Substitutions in a minibinder against a deazaflavin-dependent oxidoreductase

The target is a deazaflavin-dependent oxidoreductase (nitroreductase family) from Actinomycetota.

Target sequence: MDLGAKILTTRWMVRLPIPIFRAGFGFVFGGRLLLLEHRGRKSGESRFVVIEAADREAPDRVVVASGFGPHAQWYRNLAAEPRCGVSIGWRRRVPARAELLGRDESRALIVRYAERRPAAWAVLRRSIQDATGEADPEIPMVRLHLRR

Starting binder sequence: SKYEDFRERLNDFFDEAIADYEENGKSTDRLEKYRERALELLQERAEAAENGDLEGGELTEEQFEALLQAYYAFVNGPEEALEKFLAAFAADQ

Predicted starting complex, target first:
Amino acid sequence: MDLGAKILTTRWMVRLPIPIFRAGFGFVFGGRLLLLEHRGRKSGESRFVVIEAADREAPDRVVVASGFGPHAQWYRNLAAEPRCGVSIGWRRRVPARAELLGRDESRALIVRYAERRPAAWAVLRRSIQDATGEADPEIPMVRLHLRR
Amino acid sequence: SKYEDFRERLNDFFDEAIADYEENGKSTDRLEKYRERALELLQERAEAAENGDLEGGELTEEQFEALLQAYYAFVNGPEEALEKFLAAFAADQ
């Protein structure tokens, strides 16, 4: 079996990072993905999502994008309860606080993301445009402040 | 056992990757660090399972395969593999 080709072409395989992170193996993603533990604003239950780290501004500051806009459940949950948990690289379940960024700062950060990772940005932009039908979709950014 | 099988397969994966790096004159430090941590964690989980203490259960075959594929994509593999994985991941969000 060609494992590389299977990963690259199978959409169901991209949903497996949550169990990998929760088992403690999240370090394999080398800081390119993170596990966010967030609290459901209605249920109060802990929830998990894996998100690309769009930028690592400092060892304790990570930027993520809400690619499908401000209605993503994890984004809304962070708006209601900014305290969260982050697993990234060698760090696991670190207490963190979310800072939801405004339109101007979010656009500045997405421009920097596009400059650093143009191929990844081209794919992300295409996916968002296809999903929303908008030529210039809003992409809110969130800064995660990791506690020591 | 399941733990012994996973450990053997993990070592085989890294042995091959390390040999390839050495043949091409590349440092193996990063690969050896990742292997060491993965083996430690795998053993910790096996011991927890024997004691009935394992939160979340043992790794399934699918999860272990995904772990190896993540290593291929993010640690050992070509840049094209990484970009395709990120594209599939972004589309699934």
């Amino acid at each position: 079996m060609d494992l590389g080709a299977k990963i690259l072409t199978t959409r169901w395989m991209v949903r497996l990072p949550i169990p990998i992170f929760r088992a403690g193996f999240g370090f394999v993603f080398g800081g390119r993905l993170l596990l966010l533990e967030h609290r459901g604003r209605k249920s109060g239950e802990s929830r998990f999502v894996v998100i690309e780290a769009a930028d690592r501004e400092a060892p304790d500051r990570v930027v993520v994008a809400s690619g499908f806009g401000p209605h993503a459940q994890w984004y809304r949950n962070l708006a209601a309860e900014p305290r969260c948990g982050v697993s990234i690289g060698w760090r696991r379940r670190v207490p963190a606080r979310a800072e939801l960024l405004g339109r101007d700062e979010s656009r500045a950060l997405i421009v920097r993301y596009a400059e650093r990772r143009p191929a990844a940005w081209a794919v992300l932009r295409r996916s968002i445009q296809d999903a929303t039908g908008e030529a210039d979709p809003e992409i809110p950014m969130v800064r995660l402040h990791l506690r020591r | 056992s399941k733990y012994e099988d996973f450990r053997e397969r993990l070592n085989d994966f890294f042995d091959e990757a390390i040999a390839d790096y050495e043949e091409n004159g590349k440092s193996t430090d990063r690969l050896e660090k990742y292997r060491e941590r993965a083996l430690e964690l795998l053993q910790e989980r096996a011991e927890a399972a024997e004691n009935g203490d394992l939160e979340g259960g043992e790794l399934t075959e699918e999860q272990f395969e995904a772990l190896l594929q993540a290593y291929y994509a993010f640690v050992n593999g070509p840049e094209e593999a990484l970009e395709k994985f990120l594209a599939a991941f972004a589309a699934d969000q």

All structures and binding outcomes here are computed predictions, not measurements.

1. The first variant combines N76I and D92P. Binder N76, in helix 3, has no steady partner, while D92, in helix 4, rests against target V14 and forms a salt bridge with R15. The variant is predicted to bind the target much more strongly than the starting binder, and it becomes the parent sequence, the baseline for further substitutions. I76 makes no steady contact either, and P92 meets target F68 and S127. These contacts do not explain so large a gain, and this comparison cannot assign it to either substitution.

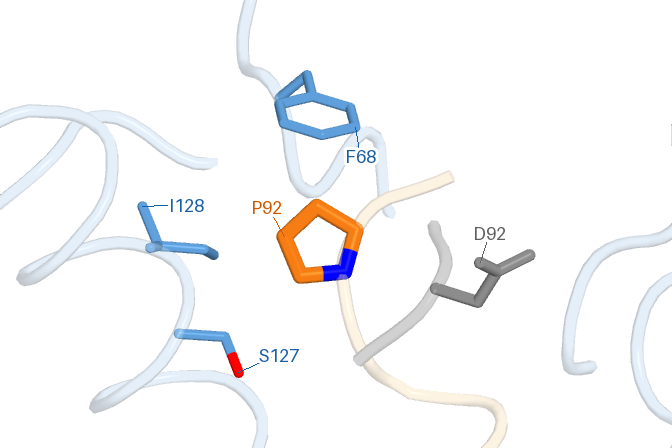
D92P near target F68, S127 and I128, with the old binder laid onto the new pose, the old side chain gray, the new one orange and target residues blue. Only one of the repeated predictions is pictured each time, with dashes for its possible hydrogen bonds; some don't hold up in repeat predictions, and the text doesn't count them.

2. A66L and L67P alter neighbors in binder helix 3 that touch target L16 and F25, respectively. The predicted verdict is destabilizing for binding, so the parent sequence stands. The pose shifts, with L66 meeting target P19 and P67 staying on F25, and binder helix 2 rearranges its aromatic contacts. Proline lacks the amide hydrogen that a helix relies on and may distort this one, although the bulkier L66 could also contribute.

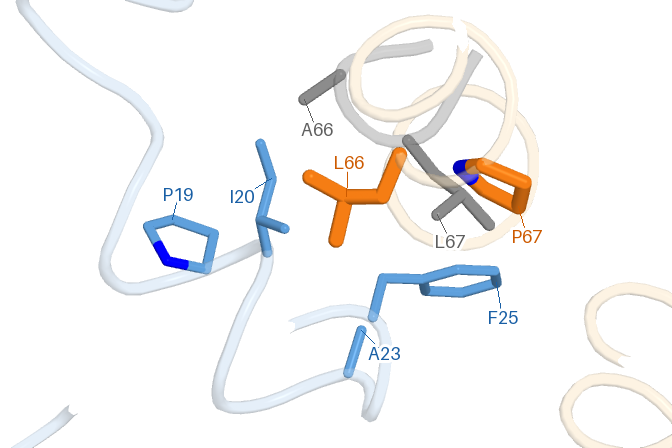
A66L and L67P near target P19, I20, A23 and F25, with the old binder laid onto the new pose.

3. A38Y enlarges a helix 2 residue that sits against target F25, and L86E places a charge where leucine grazes target R32, L33 and E52. Predicted affinity declines sharply, and both are discarded. No reliable pose emerges, so the new contacts are unknown. Tyrosine may not fit the space of an alanine, or glutamate may be poorly suited to the nonpolar L33 and acidic E52 of the target.

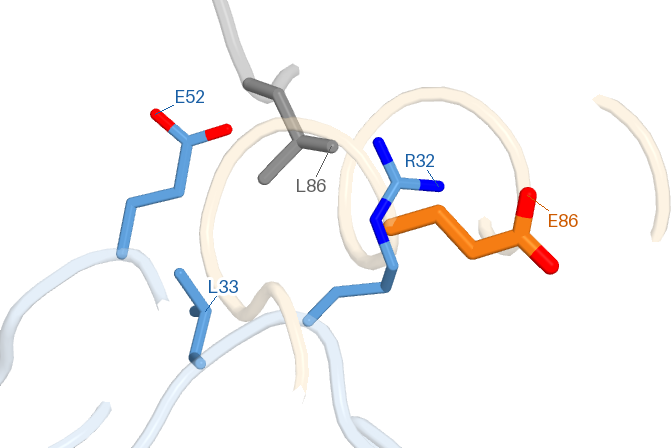
L86E near target R32, L33 and E52, with the variant laid onto the earlier pose.

4. A38F again replaces the alanine against target F25, this time with A88V at a helix 4 position that has no steady partner. Relative to the parent sequence, the pair greatly lowers predicted affinity and is dropped. The binder again cannot be placed with confidence. Both variants with an aromatic ring at position 38 fare badly, which suggests that space there is tight, although neither tests the ring alone.

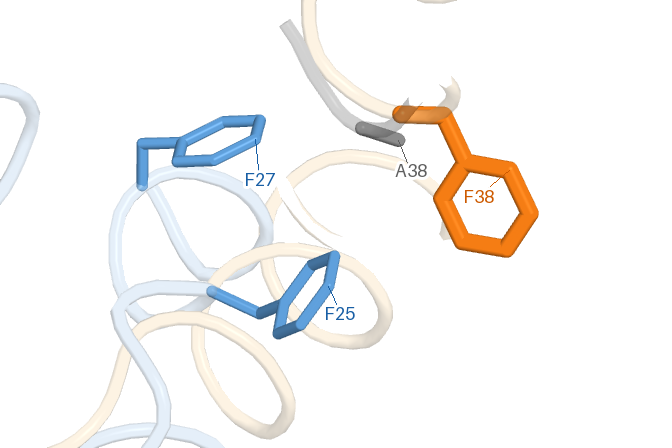
A38F near target F25 and F27, with the variant laid onto the earlier pose.

5. P92D returns aspartate to the position where proline touches target F68 and S127. The prediction is a large improvement, and this variant becomes the parent sequence. D92 regains target V14 and the salt bridge with R15, a charge pairing that probably helps anchor helix 4. Elsewhere, binder R45 and Q69 gain hydrogen bonds to the backbone of target A23 and R11, respectively. Only N76I now differs from the start, so the gain in variant 1 appears to come from the isoleucine, despite the proline.

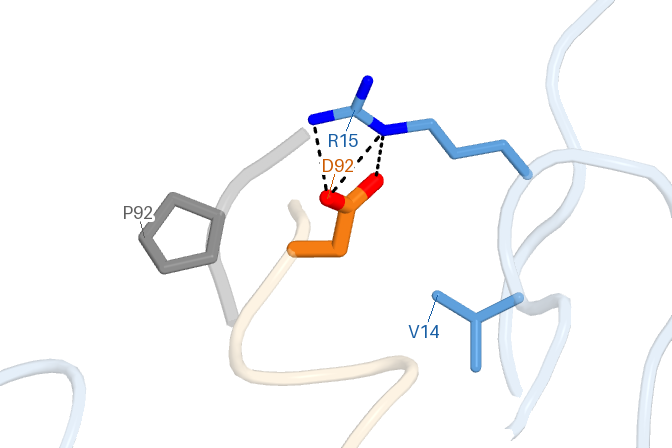
P92D near target V14 and R15, with the old binder laid onto the new pose.

6. K84E and F89Y both lie in helix 4, where K84 leans on target I7 and W12, and F89 sits among target V14, L33 and V50. All told, the variant is predicted to bind much more weakly, and it is set aside. E84 has no steady contact. Y89 touches target V14 and P17 and hydrogen-bonds to the V50 backbone, while binder Q69 loses its backbone bonds. The cost may come from removing lysine's long aliphatic stem or from adding a hydroxyl to a nonpolar site.

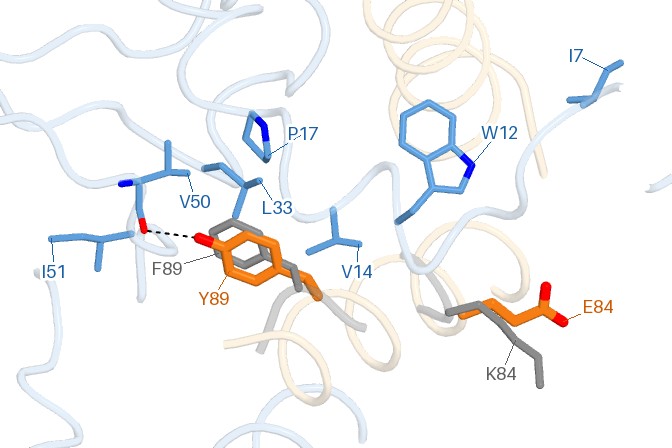
K84E and F89Y with target I7, W12, V14, P17, L33 and V50.

7. V75W puts a large ring in helix 3, where valine only brushes target V28. The variant is expected to bind far less strongly than the parent sequence, so valine stays. W75 contacts target V28 and G30 and hydrogen-bonds to the V28 backbone, but binder R45 and Q69 lose their bonds to target A23 and R11. The added bulk seems to gain local contact by displacing other parts of the interface.

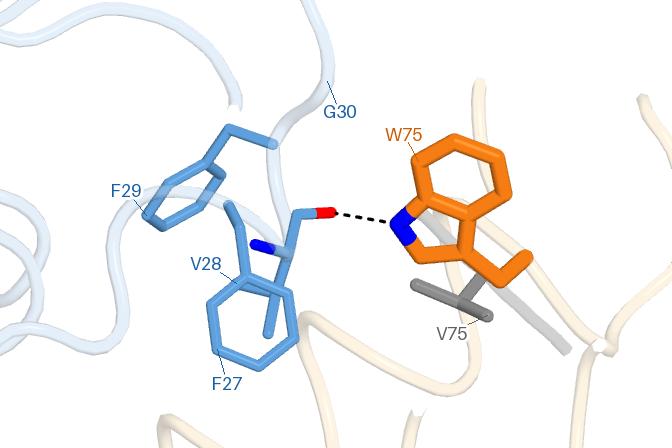
V75W near target F27, V28, F29 and G30.

8. Q69E is paired with E80D. Binder Q69, in helix 3, lies along target loop residues T10, W12 and M13 and hydrogen-bonds to the backbone of R11 and M13, while binder E80 touches target I7. The change is computed to be strongly destabilizing for binding and is not kept. E69 only skims target K6 and M13, and the shorter D80 has no steady partner. A carboxylate cannot donate hydrogen bonds as an amide does, which plausibly accounts for part of the loss.

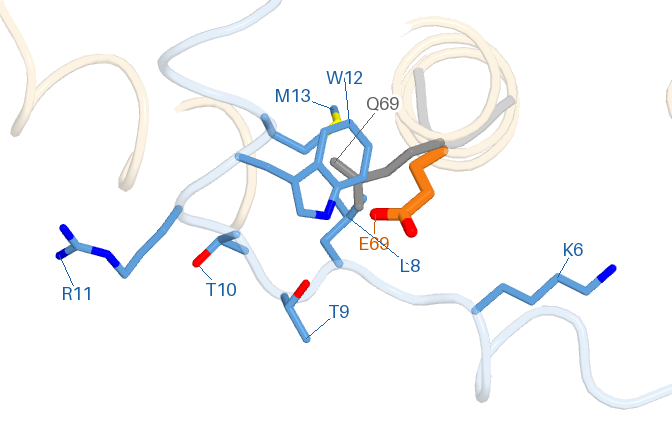
Q69E near target K6, T10, R11, W12 and M13.

9. I76W replaces an isoleucine that, in the current parent sequence, touches target L3, and Q93M changes the terminal residue, which lightly meets target V50 and F68. Modelled affinity falls steeply, and neither is carried forward. M93 settles against target F68, but W76 finds no steady partner, and binder R45 loses its bond to target A23. Tryptophan may be too large to take up the isoleucine's position, though its effect is not isolated.

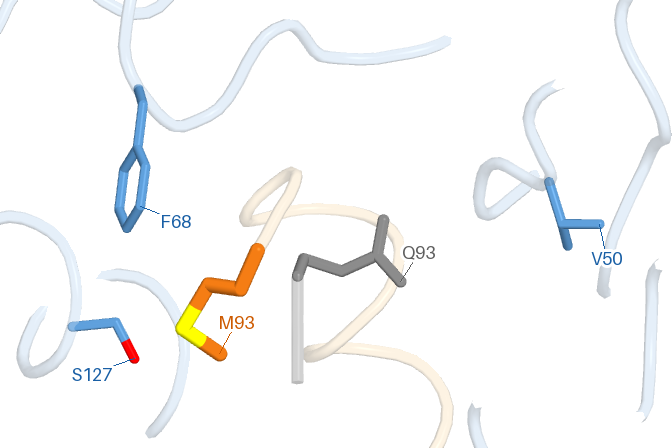
Q93M near target V50, F68 and S127.

10. Q69F replaces the amide bonded to the backbone of target R11 and M13, and F74V shrinks a helix 3 side chain that lies against target F29, R32 and L33. With the parent sequence as the baseline, the pair lowers predicted affinity by a wide margin and is rejected. No dependable pose is found. Removing the hydrogen-bonding group, the aromatic packing or both could be responsible.

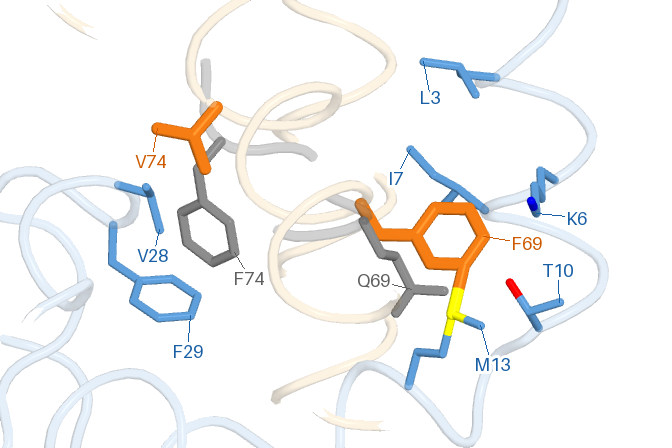
Q69F and F74V with target L3, K6, I7, T10, M13, V28 and F29.

11. F74I alone changes the ring that contacts target F29, R32 and L33. A large impairment is predicted, and phenylalanine is retained. I74 still touches target F29 and R32 but no longer L33, and binder Q69 loses its backbone bonds. Nonpolar character alone appears insufficient: the site probably needs the reach and flat face of the ring, in keeping with variant 10.

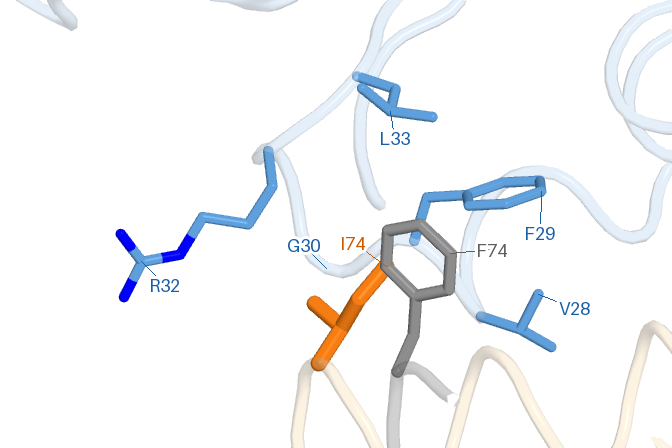
F74I near target V28, F29, G30, R32 and L33.

12. Y71K and L82E introduce charges where Y71, in helix 3, rests on target F27 and V28, and L82, in helix 4, grazes target R32. Overall, the variant is expected to bind far more weakly, and the parent sequence stands. Its pose is too uncertain to assign contacts. Lysine facing a nonpolar patch is a plausible cause, since burying an unpaired charge is costly, but the glutamate may share the blame.

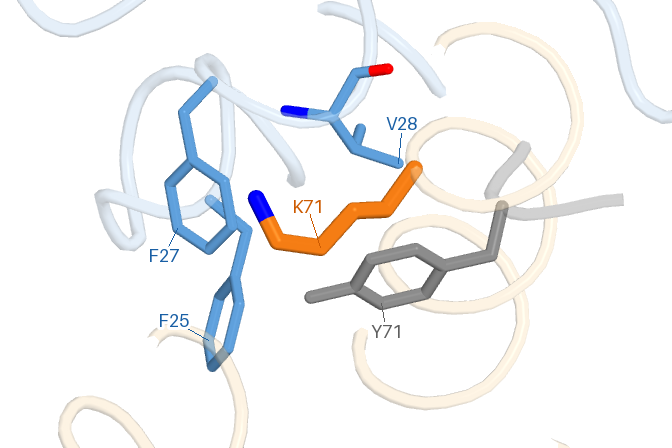
Y71K near target F25, F27 and V28, with the variant laid onto the earlier pose.

13. R45L replaces the helix 2 arginine that touches target F25 and bonds to the A23 backbone, and F89W enlarges the ring among target V14, L33 and V50. The variant is predicted to bind much less strongly than the parent sequence and is discarded. L45 keeps target F25 but cannot make the hydrogen bond, while W89 adds target I51 and E52 to its contacts. The lost bond may outweigh the extra packing, or position 89 may tolerate nothing larger than phenylalanine, as variant 6 also suggests.

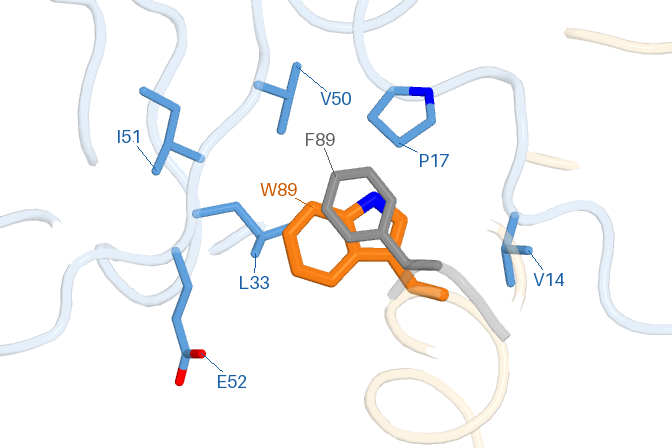
F89W near target V14, P17, L33, V50, I51 and E52.

14. D20L removes a helix 1 charge that touches target L3, and L82D adds one where leucine brushes target R32. The computed verdict is destabilizing for binding, and neither is kept. D82 forms a salt bridge with target R32, but L20 has no steady contact and binder F74 loses target L33. An exposed salt bridge may repay too little to offset these losses.

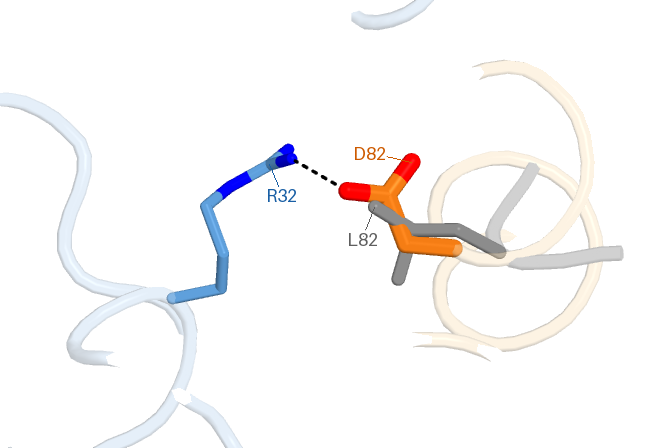
L82D near target R32.

15. L86W enlarges a helix 4 leucine that sits against target L33. Predicted affinity drops sharply, so leucine remains. W86 keeps target L33 and reaches E52 and A120, yet binder R45 and Q69 lose their bonds to the target backbone. As at position 75, tryptophan probably pushes the binder out of the alignment that those bonds require.

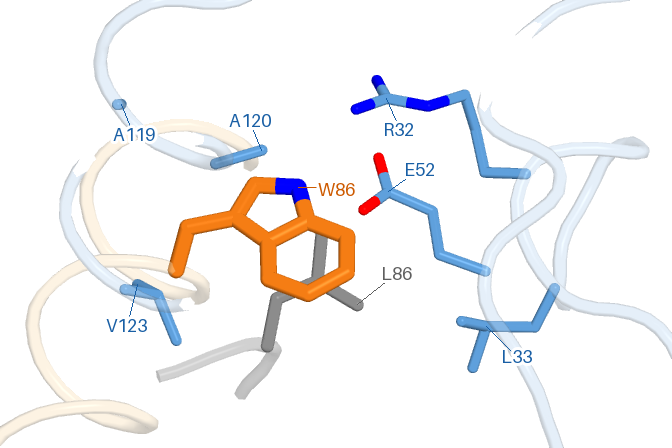
L86W near target R32, L33, E52, A119, A120 and V123.

16. Y71I and L82A trim the tyrosine on target F27 and V28 and the leucine at the edge of target R32. Against the parent sequence, the pair raises predicted affinity, and both are kept. I71 holds target V28, and A82 still only grazes R32. Binder E79 gains a salt bridge with target R32, while binder L41 and F85 gain target F27 and F29, respectively. Smaller uncharged side chains may let these neighbors settle closer, although neither substitution can be credited separately.

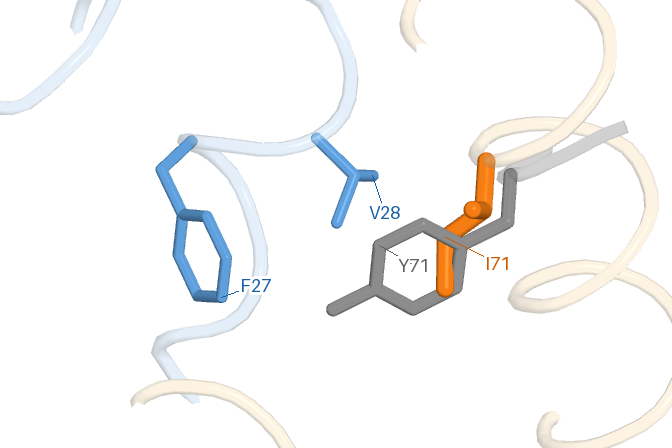
Y71I near target F27 and V28.

The best design overall is variant 16, which carries Y71I, N76I and L82A and is predicted to bind far more strongly than the start.

Final binder sequence: SKYEDFRERLNDFFDEAIADYEENGKSTDRLEKYRERALELLQERAEAAENGDLEGGELTEEQFEALLQAIYAFVIGPEEAAEKFLAAFAADQ

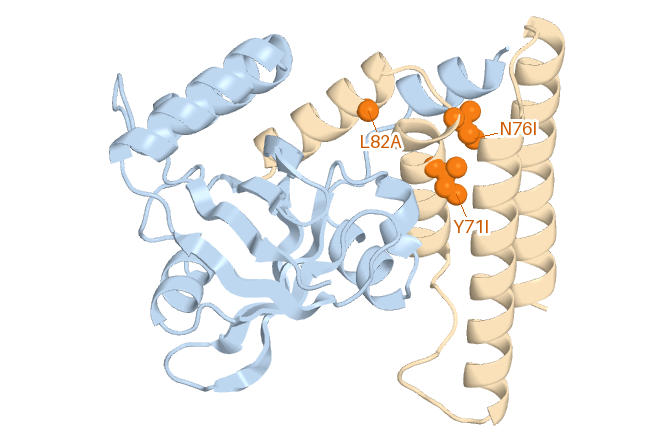
The whole final complex, with the target pale blue, the binder pale orange and the side chains that differ from the start as orange spheres.

The predictions favor a closely fitted nonpolar face held by a few polar anchors. Binder Y34, L41, L42, L59, L67, A70, I71 and V75 cover the target's hydrophobic F25, F27, V28 and F29. Phenylalanines at binder positions 74, 85 and 89, with leucine at 86, cover the surface around target V14, F29, L33 and V50. The favored anchors are binder R45 and Q69, which hydrogen-bond to the target backbone, and acidic residues at 92 and 79, which pair with target R15 and R32. Isoleucine is preferred at 76, although its contacts do not show why, and the best design has alanine at 38 and 82.

The predictions argue against tryptophan at 75 or 86, a smaller branched side chain at 74 and proline at 92. Paired substitutions also cast doubt on proline at 67, aromatic rings at 38, larger rings at 89, charges at 71, 82 or 86, and any loss of the hydrogen bonds from 45 and 69. On this target, a side chain that adds local contacts tends to lower predicted affinity when those backbone bonds are lost in exchange.